Engineer: The surface this nanobody covers is mostly helical, with a strand alongside, on an HTH lysR-type domain-containing protein from Gammaproteobacteria.

The target is MIDELRSMAIFAETIKQGSFRAAAKELKLSPSVVSYQVTQLEKSVGTALIYRSTRKLSLTSEGGVLYQYALNMLQAAQQGLNQVALETKS

The starting binder is QVQLQESGGGLVQAGGSLRLSCAASGSTSSIALWGWYRQAPGKEREFVAAIISGGITNYADSVKGRFTISRDNAKNTVYLQMNSLKPEDTAVYYCAVFLSSSGYNWYWGQGTQVTVSS

The two are predicted to dock like this:
Amino acid sequence: MIDELRSMAIFAETIKQGSFRAAAKELKLSPSVVSYQVTQLEKSVGTALIYRSTRKLSLTSEGGVLYQYALNMLQAAQQGLNQVALETKS
Amino acid sequence: QVQLQESGGGLVQAGGSLRLSCAASGSTSSIALWGWYRQAPGKEREFVAAIISGGITNYADSVKGRFTISRDNAKNTVYLQMNSLKPEDTAVYYCAVFLSSSGYNWYWGQGTQVTVSS
């Protein structure tokens, strides 16, 4: 579970940006780390989440489902962090 | 903040077509998902279609091959072309966006009714 949370966040950025390289730039990670994390996530869930064509990235059906849940995960995490930060500053 | 305005719903005969539009106003940078959801009476809201950066699209199995989502970035508008409509497509259709730049939030339109008569 813990390793999947980081990989889900990286996966979500990869899909949002449409490429591993663009996601790596946004996340300040190497493209190889981004690709590795998405691959590890696919291994953990036991199915492919993206199609890696030579032209463009696209989602499998399972990838589309997971992407939406990954966005919900990021929403919940950000809300929790914001709440704690407000209490610490006061 | 983003506000969404749907249009294009209505009554149509089975086998017919409709095109829904959703115009966004406000800040639309960093949209992680722009999509359509629907809710029939007494049922949970369900995913229909989404378009993501780079033209990546995703569809619910129940609409694949019949519905097409597209986006016009110049107009800040997303469209849902619905073909071969069936009575079971009857629902309120909601436009939704998820913004990742301003706190990772969903934003929803008010919905537009689609009714497919047999």

Analyst: Every structure and outcome here is computed, not measured. Numbering runs sequentially along each chain, with no antibody scheme, and changes are always in the binder.

Engineer: Is binding worse or better with A to T at position 32, I to L at 52 and W to Y at 106?

Analyst: Far worse, as predicted, with no reliable pose. In the parent, A32 in CDR1 touches target K16 and L71, I52 in CDR2 meets target I15 and Y67, and W106 in CDR3 hydrogen-bonds to target N72. Any of the three could be responsible.

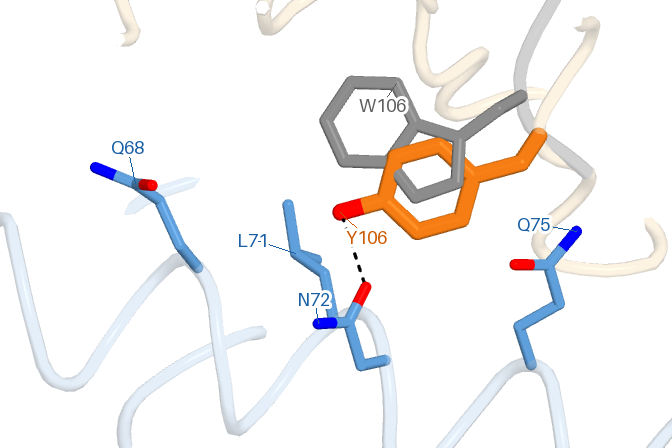
W to Y at 106 near target Q68, L71, N72 and Q75, with the old side chain gray, the new orange and target residues blue. The close-ups each come from a single predicted structure, whose polar contacts are dashed; the text follows the consensus of the predictions, so the two can differ.

Engineer: Can you tell me whether I to A at 56, F to T at 98 and N to F at 105 improve or worsen binding?

Analyst: They worsen predicted binding sharply, leaving placement uncertain. Smaller side chains probably give up I56's packing against target L57 and L59 and F98's against target L71 and Q75. Phenylalanine also cannot make N105's hydrogen bond to that glutamine.

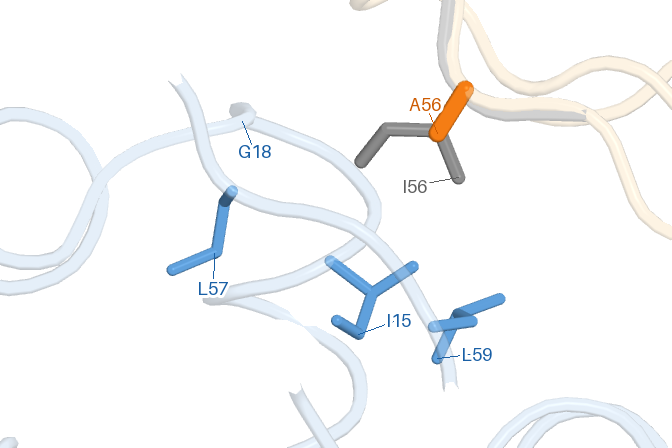
I to A at 56, overlaid on the parent's pose, near target L57 and L59.

Engineer: True or false: W to M at 34, G to D at 54 and T to L at 57 change binding very little.

Analyst: False; predicted binding improves, and this becomes the parent. None of these positions consistently touches the target before or after, so contacts don't explain the gain.

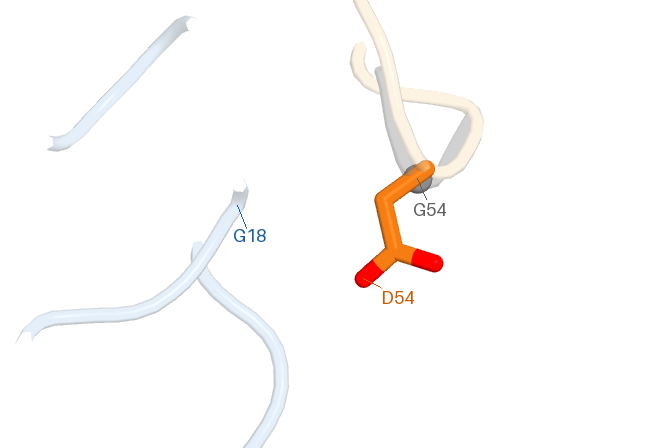
G to D at 54 near target G18.

Engineer: Is binding worse or better with D back to G at 54 and F to L at 98?

Analyst: Much worse in the model, with no dependable pose. D54 has no lasting contact, whereas F98's ring lies against target L71 and Q75. Leucine may fill that space poorly in this parent.

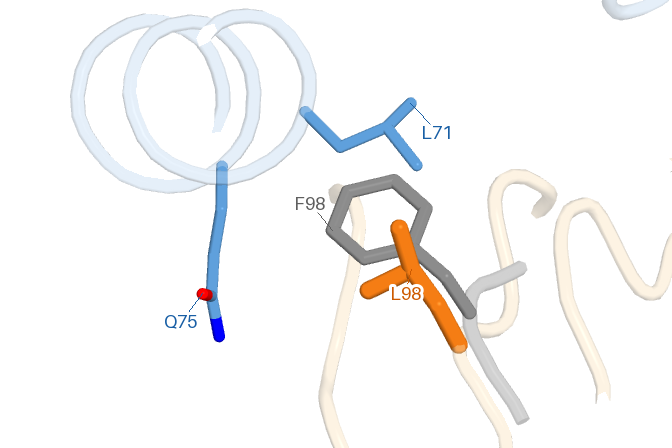
F to L at 98 near target L71 and Q75.

Engineer: Do L to Y at 33, S to N at 100 and Y to W at 104 improve or worsen it?

Analyst: They worsen the prediction greatly, and the pose is unresolved. The binder's L33 meets target Y67 and L71, S100 hydrogen-bonds to target K16, and Y104 rests on target L74, Q75 and Q78. All three grow, so crowding is plausible.

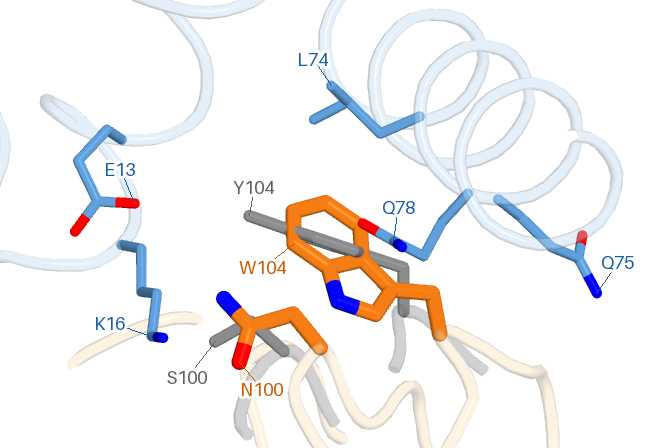
Y to W at 104 and S to N at 100 near target K16, L74, Q75 and Q78.

Engineer: True or false: S to M at 30, Y to T at 104 and W to Q at 106 matter little.

Analyst: False; modelled binding deteriorates badly, with no trustworthy pose. Methionine lacks the hydroxyl for S30's bond to target K16, and two aromatic side chains disappear from the helix carrying target L71 and L74.

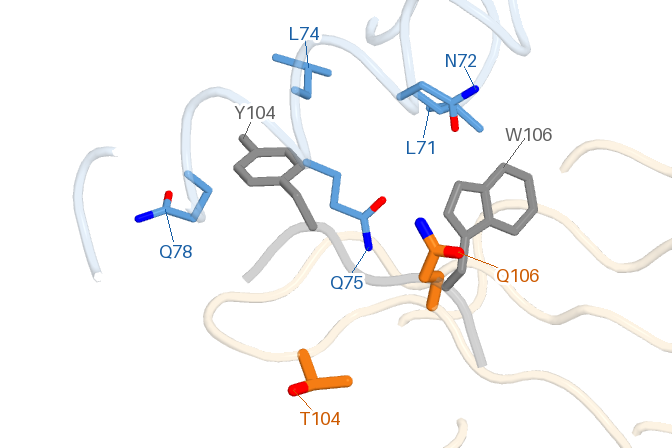
W to Q at 106 and Y to T at 104, overlaid on the parent's pose, near target L71, N72 and L74.

Engineer: Worse or better with L to Y at 33, S to T at 53 and F to R at 98?

Analyst: Predicted far worse, without a clear placement. The parent's S53 bonds to the backbone of target K16, while L33 and F98 share target L71. Arginine may be unwelcome beside that leucine, though it isn't tested alone.

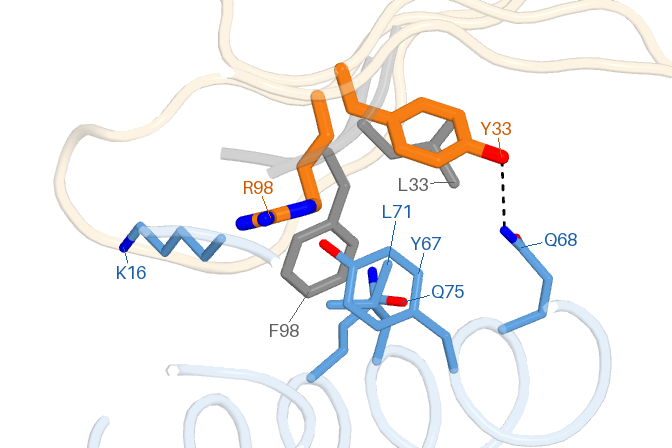
L to Y at 33 and F to R at 98 near target Y67, L71 and Q75.

Engineer: Do I to T at 52, N to V at 58 and W to P at 106 improve or worsen binding?

Analyst: They improve predicted binding, giving a new parent with a shifted pose. T52 keeps target I15 but loses Y67. V58 settles against target G64, Y67 and Q68, where asparagine made little contact. P106 gives up target L71 and N72, only grazing Q75. New hydrogen bonds link binder Y37 to target Q75, and the backbones of binder Y59 and L99 to target Q68 and K16, respectively.

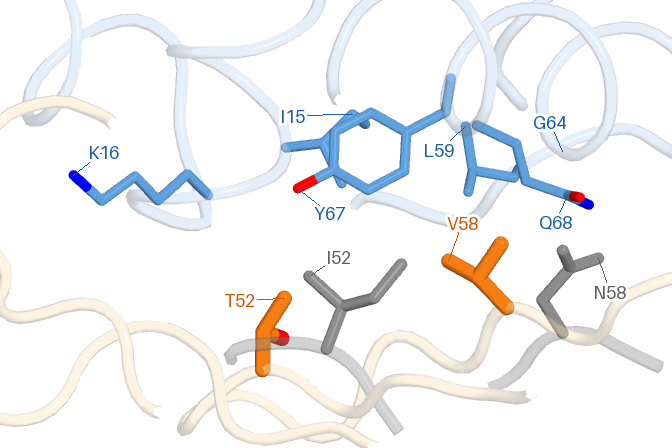
N to V at 58 and I to T at 52 near target I15, G64, Y67 and Q68.

Engineer: True or false: L to N at 33, T to R at 52 and S to D at 101 make little difference.

Analyst: False; computed binding falls steeply, and no pose is convincing. Polar or charged groups may suit neither L33's contact with target L71 nor T52's with target I15. S101 only brushes target E26, which aspartate could repel.

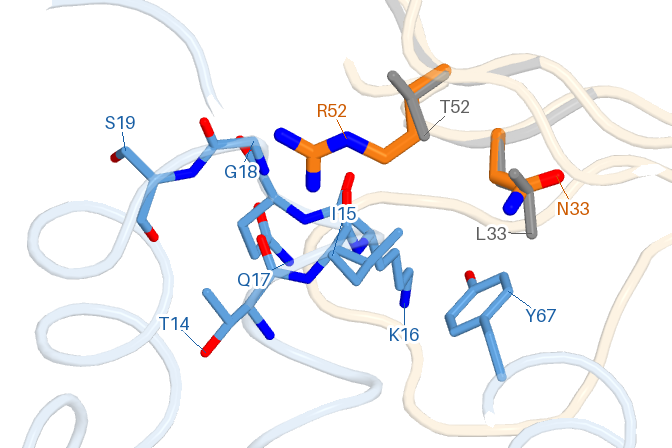
T to R at 52 and L to N at 33, overlaid on the parent's pose, near target I15 and Y67.

Engineer: Worse or better with T back to I at 52 and V back to N at 58?

Analyst: Better, by prediction, and both carry forward. I52 reaches target K16 and Y67 as well as I15. N58 touches target L59 and bonds to the backbone of target G64, which valine's side chain cannot do. This design differs from the parent made in step three only by P106, so that gain traces to replacing tryptophan with proline.

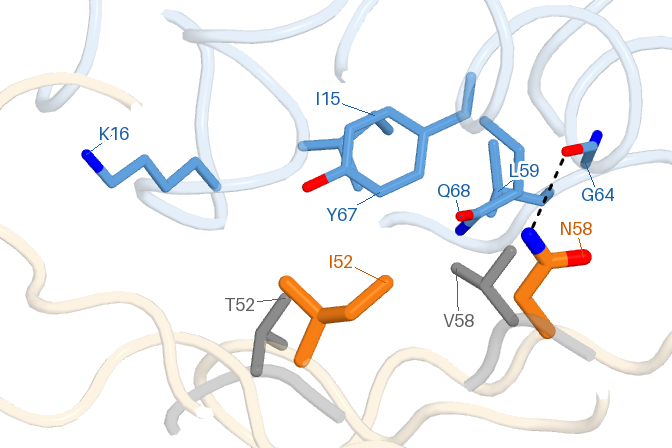
V to N at 58 and T to I at 52 near target I15, L59, G64 and Y67.

Engineer: Do F to L at 98, N to Q at 105 and P to W at 106 improve or worsen it?

Analyst: They are predicted to worsen it greatly, leaving no reliable pose. F98 lies against target L71, N105 skims target Q78 and Q79, and P106 rests on target Q75. Restoring tryptophan plausibly undoes proline's benefit.

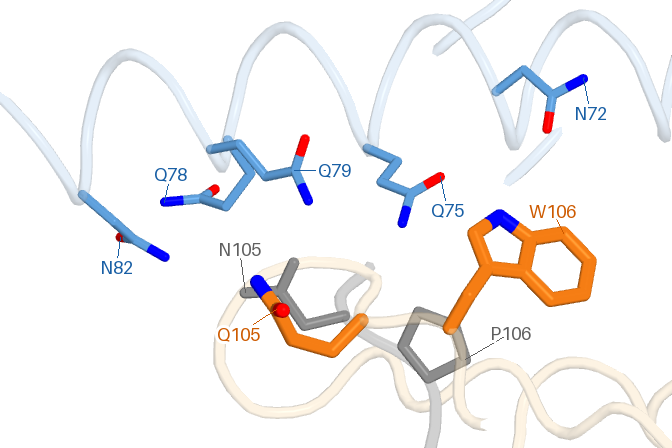
P to W at 106 and N to Q at 105 near target Q75, Q78 and Q79.

Engineer: True or false: L to E at 33, D to G at 54 and F to L at 98 change little.

Analyst: False; predicted binding improves, making this the parent. E33 hydrogen-bonds to target Y67, where leucine only packed. G54 mostly releases target K56, and position 98 trades target L71 for K16. The backbones of binder S100 and Y104 gain bonds to target K16 and Q75, respectively. The changes at 54 and 98 fared badly in step four, so their effect seems to depend on context.

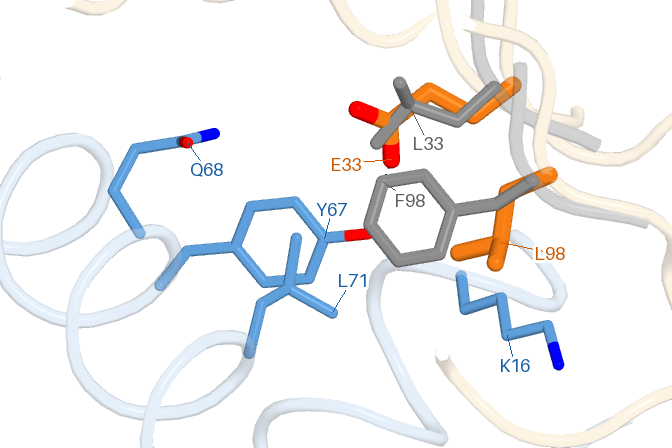
L to E at 33 and F to L at 98 near target K16, Y67 and L71.

Engineer: Worse or better with E to D at 33, N to L at 58 and N to A at 105?

Analyst: Far worse in the prediction. D33 still bonds to target Y67, but L58 loses the bond to target G64, and A105 those to target Q78 and Q79. The missing amides are the likelier cause.

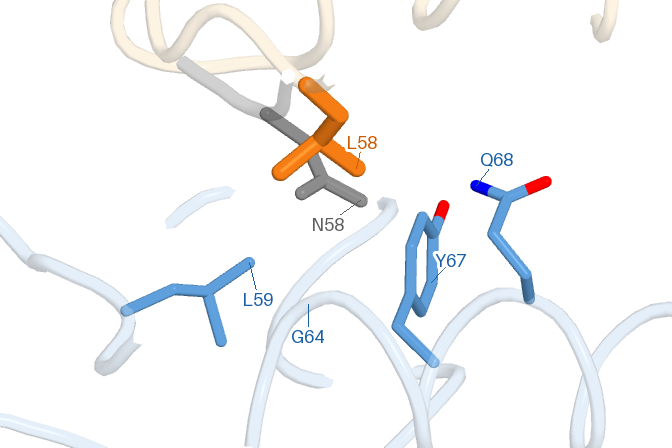
N to L at 58 near target L59, G64, Y67 and Q68.

Engineer: Do S to F at 100, G to W at 103 and Y to I at 104 improve or worsen binding?

Analyst: They worsen modelled binding severely, and placement is uncertain. The parent's S100 and G103 bond to target K16 through their backbones, an approach that bulky rings might obstruct. Isoleucine also cannot reproduce Y104's hydrogen bond to target E13.

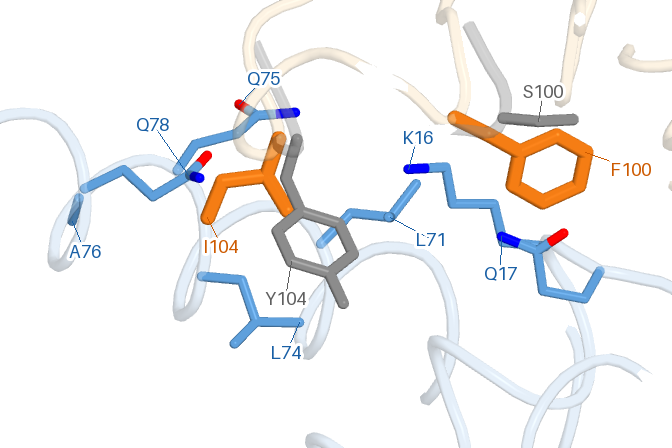
Y to I at 104 and S to F at 100, overlaid on the parent's pose, near target K16, L74 and Q75.

Engineer: True or false: I to S at 56, Y to T at 104 and N to S at 105 have little effect.

Analyst: False; expected binding deteriorates sharply, with no dependable pose. These shorter side chains probably sacrifice I56's packing on target I15, G18, L57 and L59, along with CDR3's reach to target E13, L74 and Q79.

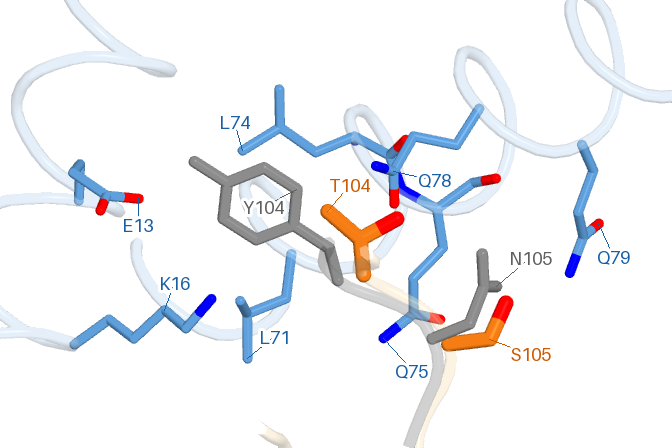
Y to T at 104 and N to S at 105, overlaid on the parent's pose, near target E13, L74 and Q79.

Engineer: Worse or better with S to R at 53, I to F at 56 and S to D at 100?

Analyst: Much worse, as modelled. R53 and D100 lose the serines' hydrogen bonds around target K16 and Q17, and binder L99 loses its bond there too. F56 exchanges target L59 for S58. Even a negative charge near the lysine doesn't appear to compensate.

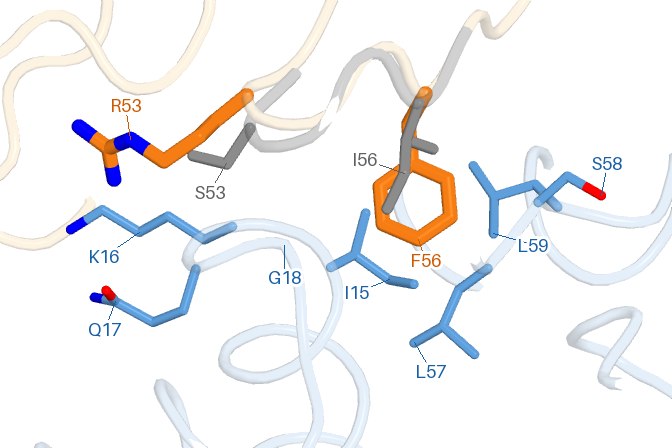
I to F at 56 and S to R at 53 near target K16, Q17, L57 and L59.

Engineer: Do G to L at 54 and N to D at 105 improve or worsen it?

Analyst: They worsen predicted binding. L54 gains contact with target G18, but D105 keeps only the bond to target Q79, losing Q78. Aspartate lacks asparagine's hydrogen-bond donor, which may matter among glutamines.

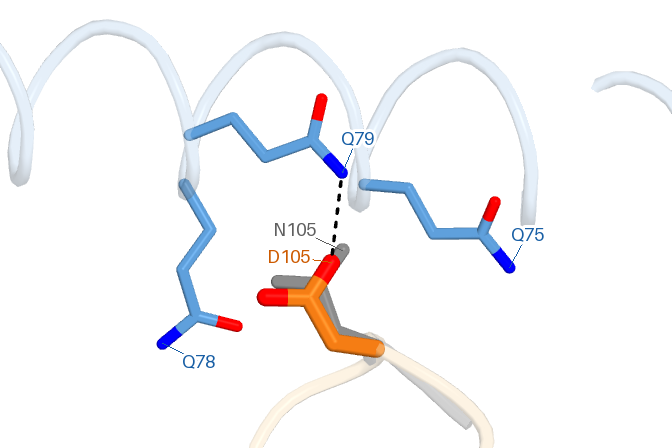
N to D at 105 near target Q75, Q78 and Q79.

Engineer: True or false: E to T at 33, L to I at 98 and P to F at 106 change binding very little.

Analyst: False; predicted binding drops a long way. I98 and F106 both add packing on target L71, yet T33 loses the bond to target Y67, and binder Y104 and N105 lose bonds to target Q75 and Q79. The added hydrophobic contact seems a poor trade.

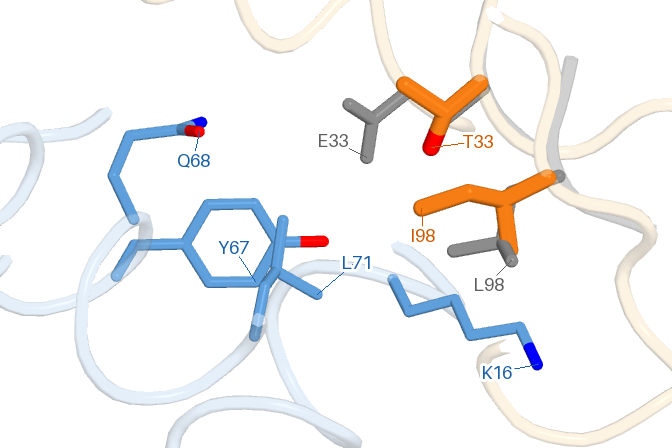
L to I at 98 and E to T at 33 near target K16, Y67 and L71.

Engineer: Worse or better with I to Y at 56, L to Y at 99 and S to R at 102?

Analyst: Far worse, by prediction. Y56 bonds to the backbone of target L59 but leaves target I15, G18 and L57, probably a costly exchange. Y99 keeps its backbone bond to target K16, while R102 finds no lasting partner.

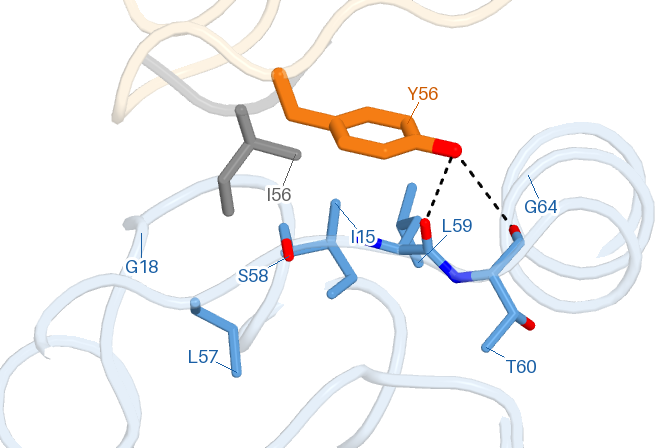
I to Y at 56 near target I15, G18, L57 and L59.

Engineer: Which design comes out best, and what does this target want?

Analyst: The parent from step twelve, with a confident modelled interface and far better predicted binding than the start. It carries E33, M34, L57, L98 and P106.

Its sequence is QVQLQESGGGLVQAGGSLRLSCAASGSTSSIAEMGWYRQAPGKEREFVAAIISGGILNYADSVKGRFTISRDNAKNTVYLQMNSLKPEDTAVYYCAVLLSSSGYNPYWGQGTQVTVSS

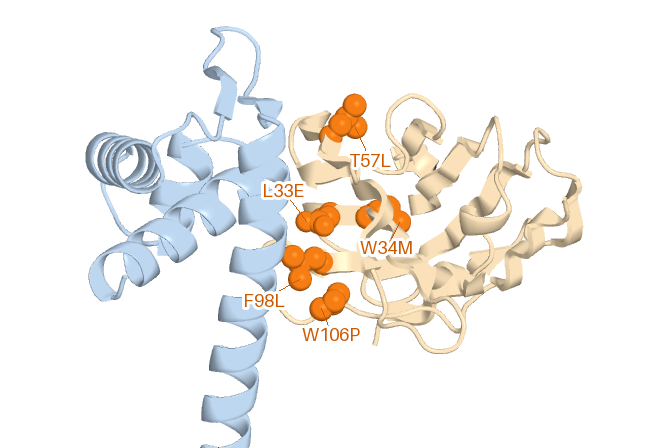
The final complex, with the target pale blue, the binder pale orange and side chains that differ from the start as orange spheres.

Analyst: The predictions favor aliphatic packing by binder I52 and I56 around target I15, with I56 extending to target L57 and L59. Target K16 is surrounded by binder A32, S53, L98 and the CDR3 backbone, where small S100 and G103 seem to fit. The polar partners favored are binder E33 for target Y67, framework Y37 for target Q68, N58 for target G64 and N105 for target Q78 and Q79. Binder Y104 offers a hydroxyl to target E13 and a ring to target L74, and proline beats tryptophan at 106.

The predictions argue against replacing binder I56 or Y104, adding bulk around target K16, or trading hydrogen bonds for hydrophobic contact. Since changes come in groups, most of these single-position preferences remain inferences.